The target is a DUF982 domain-containing protein from the Rhizobium/Agrobacterium group, and the sequence shown may be a single domain of it. The binding site lies mostly on helices, with a contribution from the loop between them.

Target sequence: MERDNLHIFSPVIISLGDANPDRTISSVEEAAEELLTEWPIDDGDRYYEAVKACLDCITSNADPDFARTAFVQAAEEAGMSIKGDIFRHL

Starting nanobody: EVQLQASGGGLVQAGGSLRLSCAASGRTSSVKVMAWFRQAPGKEREFVTAITLAKGVTSYTDSVKGRFTISRDNAKNTVYLEMNSLKPEDTAVYYCATASSVLAFFKGEESEFDYWGQGTQVTVSS

Here is the predicted structure of the unmutated complex.
Amino acid sequence: MERDNLHIFSPVIISLGDANPDRTISSVEEAAEELLTEWPIDDGDRYYEAVKACLDCITSNADPDFARTAFVQAAEEAGMSIKGDIFRHL
Amino acid sequence: EVQLQASGGGLVQAGGSLRLSCAASGRTSSVKVMAWFRQAPGKEREFVTAITLAKGVTSYTDSVKGRFTISRDNAKNTVYLEMNSLKPEDTAVYYCATASSVLAFFKGEESEFDYWGQGTQVTVSS
Repeated sequence: MERDNLHIFSPVIISLGDANPDRTISSVEEAAEELLTEWPIDDGDRYYEAVKACLDCITSNADPDFARTAFVQAAEEAGMSIKGDIFRHL
Repeated sequence: EVQLQASGGGLVQAGGSLRLSCAASGRTSSVKVMAWFRQAPGKEREFVTAITLAKGVTSYTDSVKGRFTISRDNAKNTVYLEMNSLKPEDTAVYYCATASSVLAFFKGEESEFDYWGQGTQVTVSS
């Protein structure tokens, strides 16, 4: 394995509701996986901004915290709640 | 193993249109991304467009935005490339490729793609 390609950020815990298991996301790559495979919506403005933010980080080495912020906004747009938010710096 | 068959190429006048198809067979359940690359004579193979199979999110290189459209038919394990307003500089062999990682969608690099078709020739005359 070449050097880890992960763009790490302070963890985000997302929850869709009482019956759904929490998901802990700690990298841009993990956020991208969520957005592109199991995300509950696919037509929100925050959703596409989050996909773009992940793209910018992965391709241009933009700050992972920018992608984290966009991912949080997409999660809120999709009706998820953010748990463990005390680690956010933005 | 995944096998890819690209088809639909041909000769067309500038301003014309073509539709390419890429049918996947074999162990397709792990495929997450399908893409088109192209290689003009004497040039390196370059990324053209990609689509994520689960969500249908698309990406395009700047020179084809607004002219090319990628789409998928998951029931047929096939992706399509609708090419409109073709220019002589679009002349190339077009290759389809698959990847099992969503990172391939973002990076658009040959090294991220696991399986490749043999290509189909597109020639745009002026």

The site spans target residues E29 to T59. In the starting design, the binder met it through K32 in CDR1; T52, A54, K55 and V57 in CDR2; and V102, L103, F106 and K107 in CDR3. Numbering is sequential along each chain, and every substitution is in the binder. The complexes were modeled, so all structures and binding outcomes are predictions, not measurements.

## Step 1: positions 54 and 105

A to I at position 54, with F to W at position 105, was predicted to leave binding essentially unchanged. Binder I54 rested against target T37, as alanine had. W105 reached target L36 and V51, whereas phenylalanine had only grazed L36, and binder K55 gained a hydrogen bond to the backbone of target I41. The added contacts brought no clear benefit, so the starting design remained the running best.

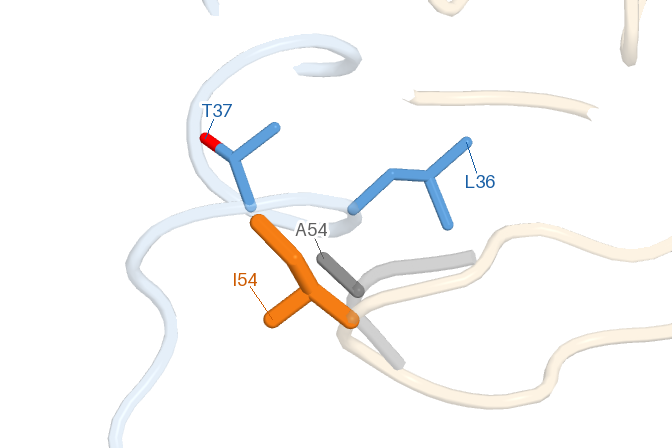
A to I at position 54 near target L36 and T37, with the old side chain gray, the new one orange and target residues blue. Throughout, dashed lines are the polar contacts of just the one model drawn; a bond that most other predictions lack is treated as absent in the text.

## Step 2: positions 32, 55 and 106

Together, K to P at position 32, K to R at position 55 and F to Y at position 106 were predicted to weaken binding. The variant could not be placed reliably on the target. The substitutions disturbed binder K32's salt bridge with target E33, K55's hold on target L36 and W39, and F106's hydrophobic contacts, so no single cause stood out.

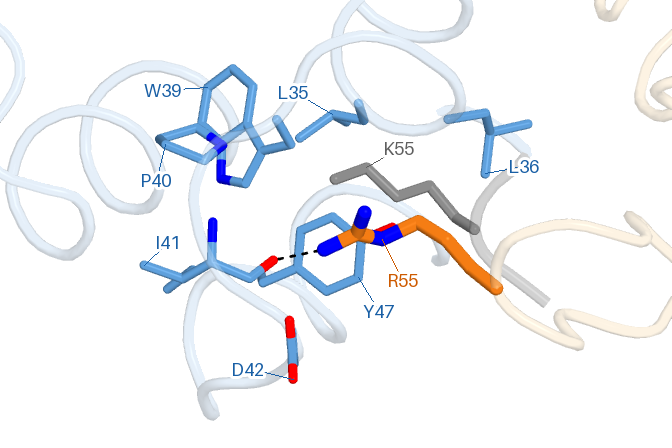
K to R at position 55, near target L36, W39 and D42.

## Step 3: position 54

A to S at position 54 was predicted to weaken binding, leaving the complex uncertain. Alanine had leaned on target T37. Serine adds a hydroxyl that is costly to bury without a partner, so this spot may prefer a nonpolar group, consistent with isoleucine being tolerated in step 1.

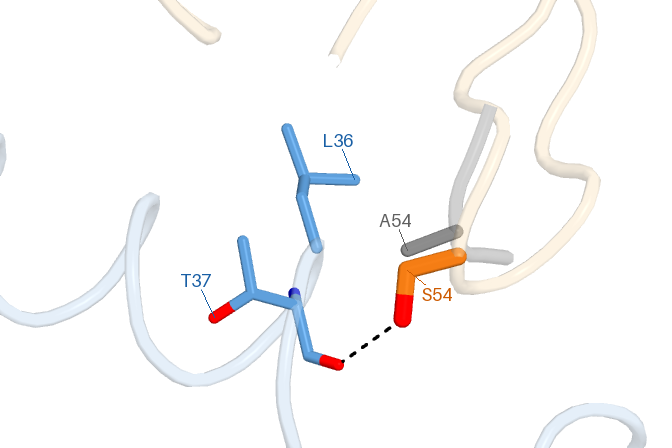
A to S at position 54, beside target L36 and T37.

## Step 4: position 57

With K in place of V at position 57, binding was predicted to weaken, and no dependable binding geometry emerged. Valine had made a nonpolar contact with target L36. Lysine probably brought a charge onto a surface better suited to hydrocarbon.

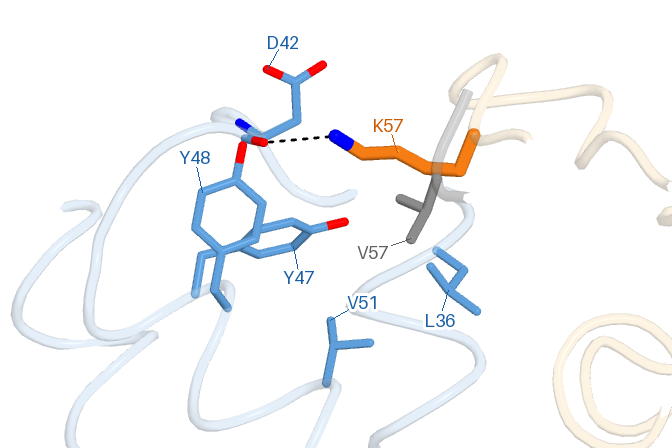
V to K at position 57, near target L36, Y47, Y48 and V51.

## Step 5: position 106

F to Y at position 106, this time alone, was predicted to weaken binding. Phenylalanine had nestled among target A32, L36, V51, L55 and I58, but the tyrosine variant had no trustworthy placement. Its extra hydroxyl plausibly found neither room nor a partner in that hydrophobic patch.

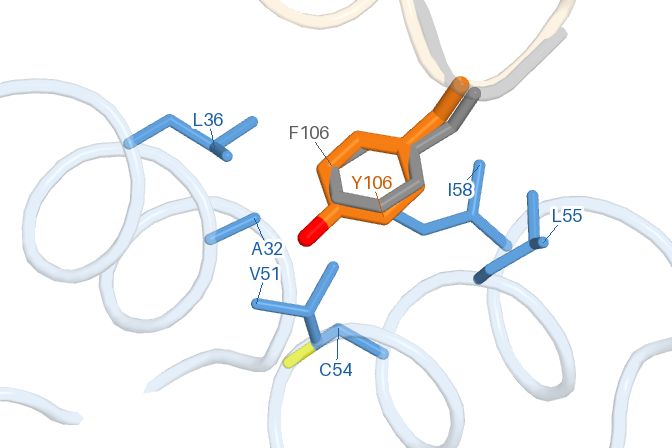
F to Y at position 106, among target A32, L36, V51, L55 and I58.

## Step 6: positions 54, 55 and 57

Combining A to W at position 54, K to I at position 55 and V to I at position 57 weakened predicted binding and left the docking unclear. These binder residues had lain along target L36, T37 and W39. Tryptophan may have crowded T37, or branched isoleucine may have replaced lysine's long chain poorly.

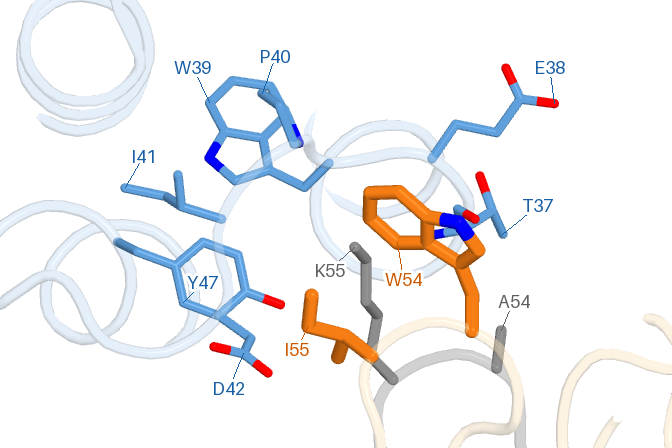
K to I at position 55 and A to W at position 54, near target T37, W39 and D42.

## Step 7: positions 57, 102 and 106

V to T at position 57, V to A at position 102 and F to H at position 106 were predicted to weaken binding greatly. No convincing complex resulted. All three original side chains had touched target L36, and making them smaller or more polar together probably stripped away its hydrophobic cover.

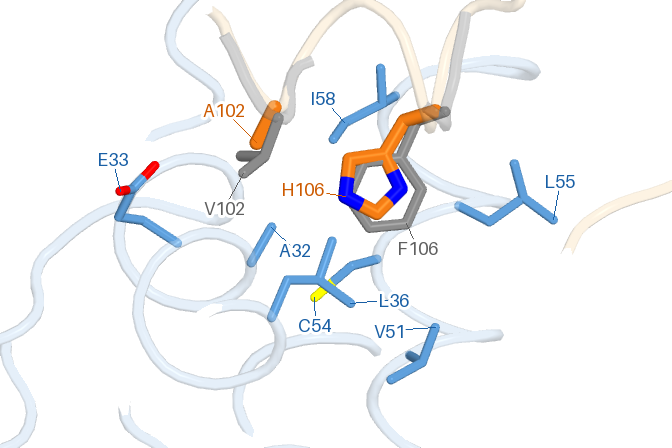
F to H at position 106 and V to A at position 102, laid onto the earlier design's pose near target E33, L36 and L55.

## Step 8: positions 57 and 103

For V to P at position 57 with L to D at position 103, the prediction was weaker binding, with an unresolved interface. Binder L103 had lain against target E29, which an aspartate could repel. Proline may also have distorted CDR2 where valine had met target L36.

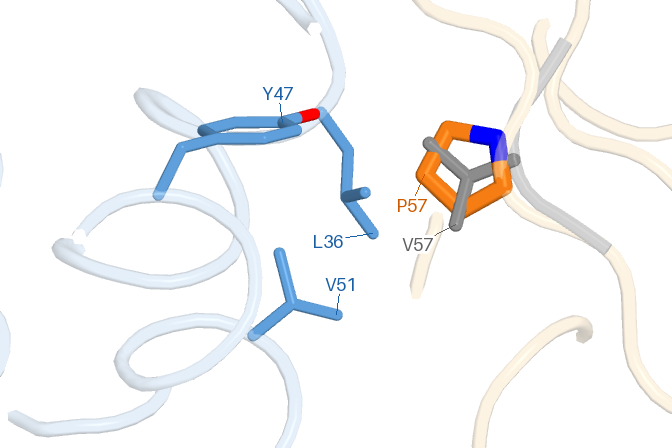
V to P at position 57, near target L36, Y47 and V51.

## Step 9: positions 57, 106 and 111

V to F at position 57, F to P at position 106 and S to N at position 111 were predicted to strengthen binding greatly. This became the running best.

Binder F57 kept valine's contact with target L36 and extended to Y47, Y48 and V51, a surface well suited to an aromatic ring. P106 retained target L55 but gave up much of phenylalanine's reach, and binder K32 lost its salt bridge with target E33. Neither residue at position 111 engaged the target steadily. The contacts suggest that F57 took over L36 and V51 from position 106, although no substitution was tested alone.

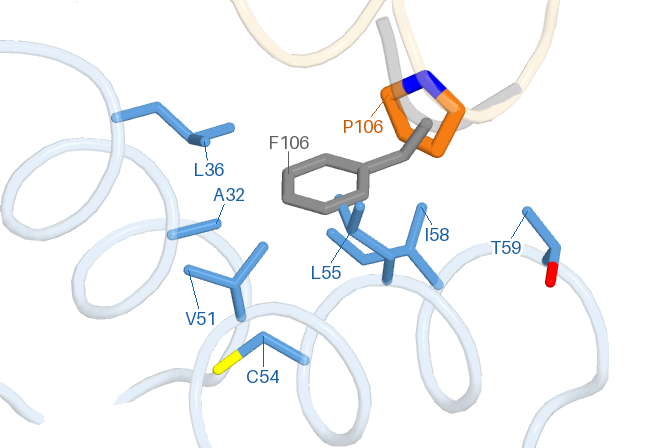
F to P at position 106, near target L36, V51, L55 and I58.

## Step 10: positions 55 and 107

K to I at position 55 and K to F at position 107 sharply weakened predicted binding, and the binder's placement became unreliable. In the running best, binder K55 lay against target L36 and W39, hydrogen-bonded to the W39 backbone and formed a salt bridge with D42. Isoleucine has no amine for such polar interactions. Binder K107 had rested on target I58, and its replacement may also have contributed.

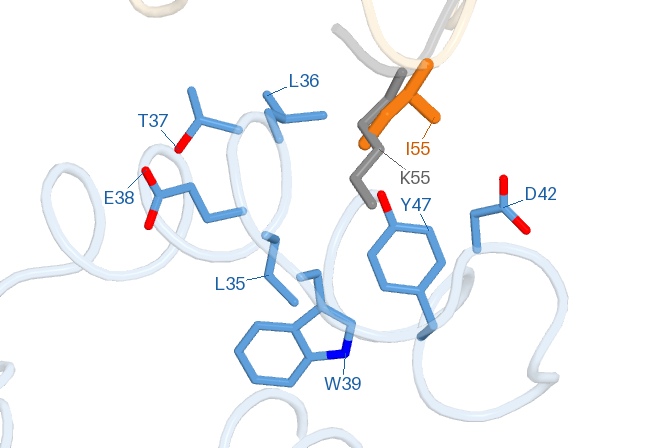
K to I at position 55, near target L36, W39 and D42.

## Step 11: position 103

L to I at position 103 was predicted to strengthen binding and was carried forward. Binder I103 kept leucine's contact with target E29 and added I58. Elsewhere, binder V102 reached target A32, while binder K32 regained its salt bridge with target E33 and touched T37. Moving the branch point nearer the backbone apparently let CDR3 sit more snugly.

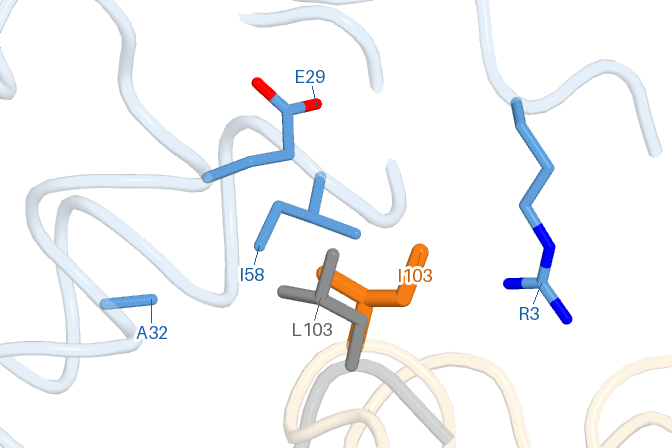
L to I at position 103, near target E29, A32 and I58.

## Step 12: positions 54, 102 and 103

A to W at position 54, V to D at position 102 and I back to L at position 103 were predicted to weaken binding severely, with no credible arrangement of the complex. Binder V102 had sat against target A32, E33 and L36, where aspartate would likely face both burial and a like charge. The variant also undid step 11 and put a bulky ring where alanine had met target T37.

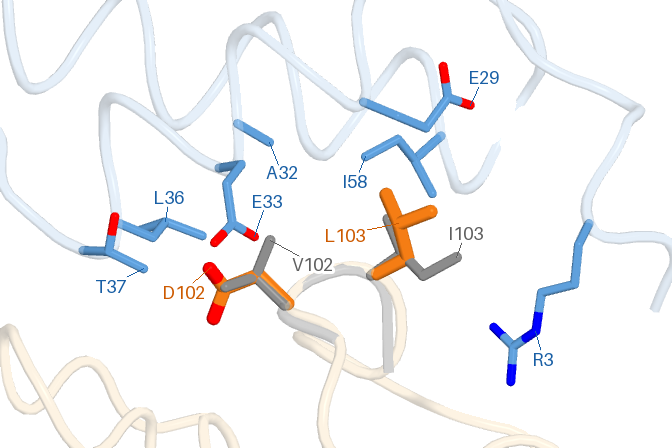
V to D at position 102 and I to L at position 103, laid onto the earlier design's pose near target E29, E33 and L36.

## Step 13: positions 57, 106 and 107

F to W at position 57, P to L at position 106 and K to R at position 107 together weakened predicted binding. Binder W57 kept phenylalanine's partners and added a hydrogen bond to target Y47, while R107 stayed on target I58. L106 gained target L36 and kept L55, but lost I58 and T59, which proline had reached in the running best. Binder F105 also left target L55. These CDR3 losses may have outweighed the gains, though the contacts do not settle it.

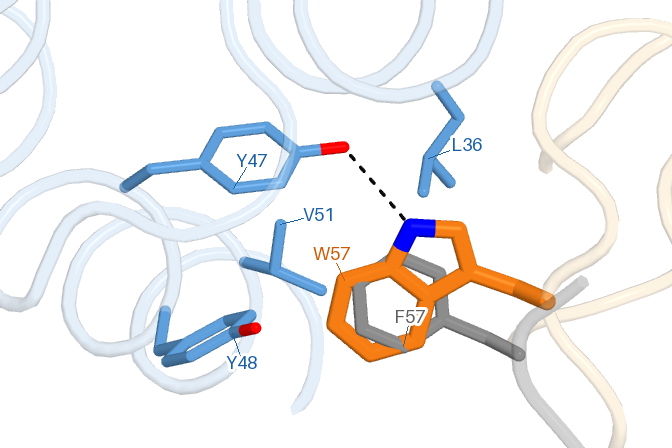
F to W at position 57, against target L36, Y47, Y48 and V51.

## Step 14: positions 105 and 111

F to I at position 105, paired with N to F at position 111, was predicted to weaken binding substantially. Binder F105 had lain on target L55, whereas the shorter isoleucine made no lasting contact. Binder N111 had only brushed target M1, and F111 found no steady partner. Losing the ring at 105 is the likelier explanation, though it was not isolated.

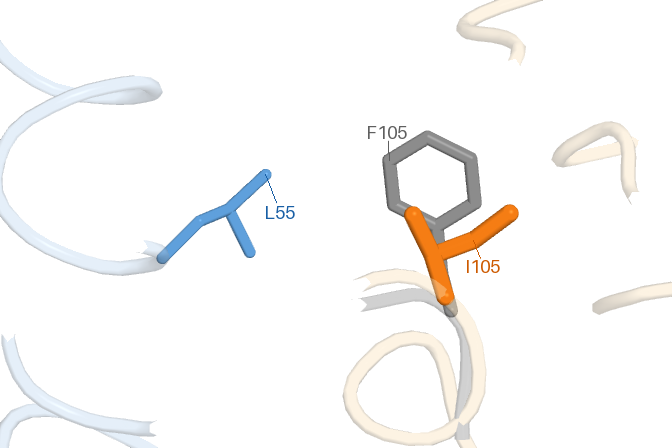
F to I at position 105, beside target L55.

## Step 15: positions 32 and 108

With K to N at position 32 and G to Q at position 108, binding was predicted to strengthen, giving a new running best. Binder N32 only skimmed target E33 and T37, forfeiting lysine's salt bridge. Position 108 stayed clear of the target, and binder P106 lost target T59. The contacts do not explain the gain.

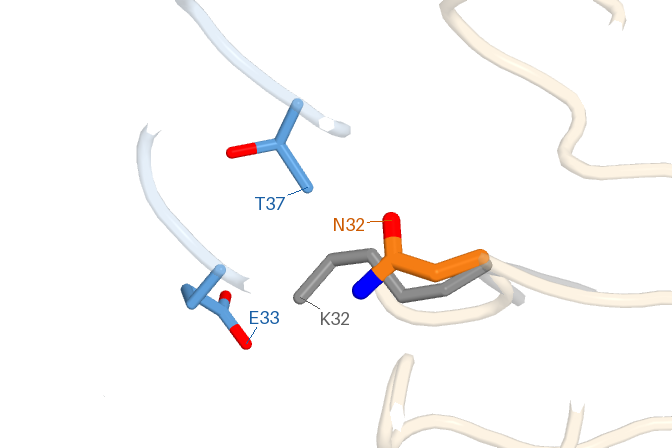
K to N at position 32, near target E33 and T37.

## Step 16: positions 32 and 55

N to A at position 32 and K to H at position 55 greatly weakened predicted binding. Binder A32 lost asparagine's faint contacts. Binder H55 touched target D42 but gave up L36, W39 and the hydrogen bond to the W39 backbone. That loss was probably the greater one, since histidine lacks lysine's length and flexibility.

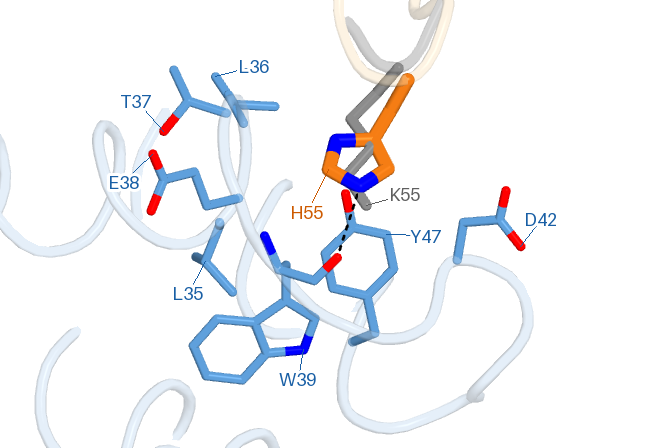
K to H at position 55, near target L36, W39 and D42.

## What the predictions favor

The best design overall came from step 15. It carried N32, F57, I103, P106, Q108 and N111, had a confidently modeled interface, and was predicted to bind much more strongly than the starting nanobody.

Final sequence: EVQLQASGGGLVQAGGSLRLSCAASGRTSSVNVMAWFRQAPGKEREFVTAITLAKGFTSYTDSVKGRFTISRDNAKNTVYLEMNSLKPEDTAVYYCATASSVIAFPKQEENEFDYWGQGTQVTVSS

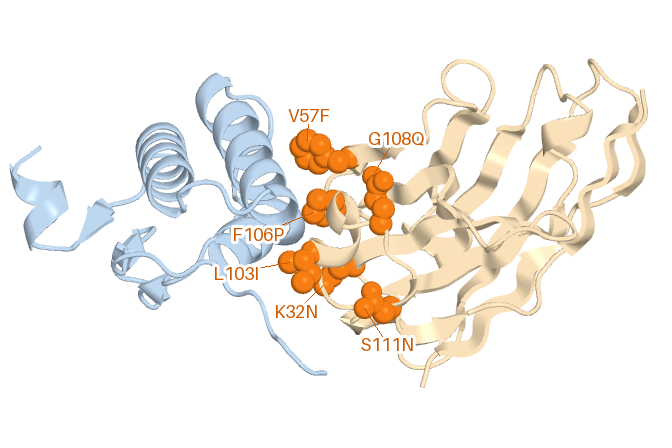
The whole final complex, with the target pale blue, the binder pale orange and side chains that differ from the start as orange spheres.

The predictions favor hydrophobic cover over target L36 and its neighbors. In CDR2, that means phenylalanine at 57 against target L36, Y47, Y48 and V51, a nonpolar residue at 54 beside target T37, and lysine at 55 reaching the target W39 backbone. In CDR3, they favor valine at 102 over target A32, E33 and L36, and isoleucine at 103 between target E29 and I58. Target L55 and I58 are covered by an aromatic ring at 105, proline at 106 alongside F57, and the lysine chain at 107. A salt bridge to target E33 appears dispensable.

Single substitutions argue against serine at 54, lysine at 57 and tyrosine at 106. Combined substitutions argue, less firmly, against replacing binder K55, shrinking F105, or placing acidic residues at 102 or 103 beside the target's glutamates.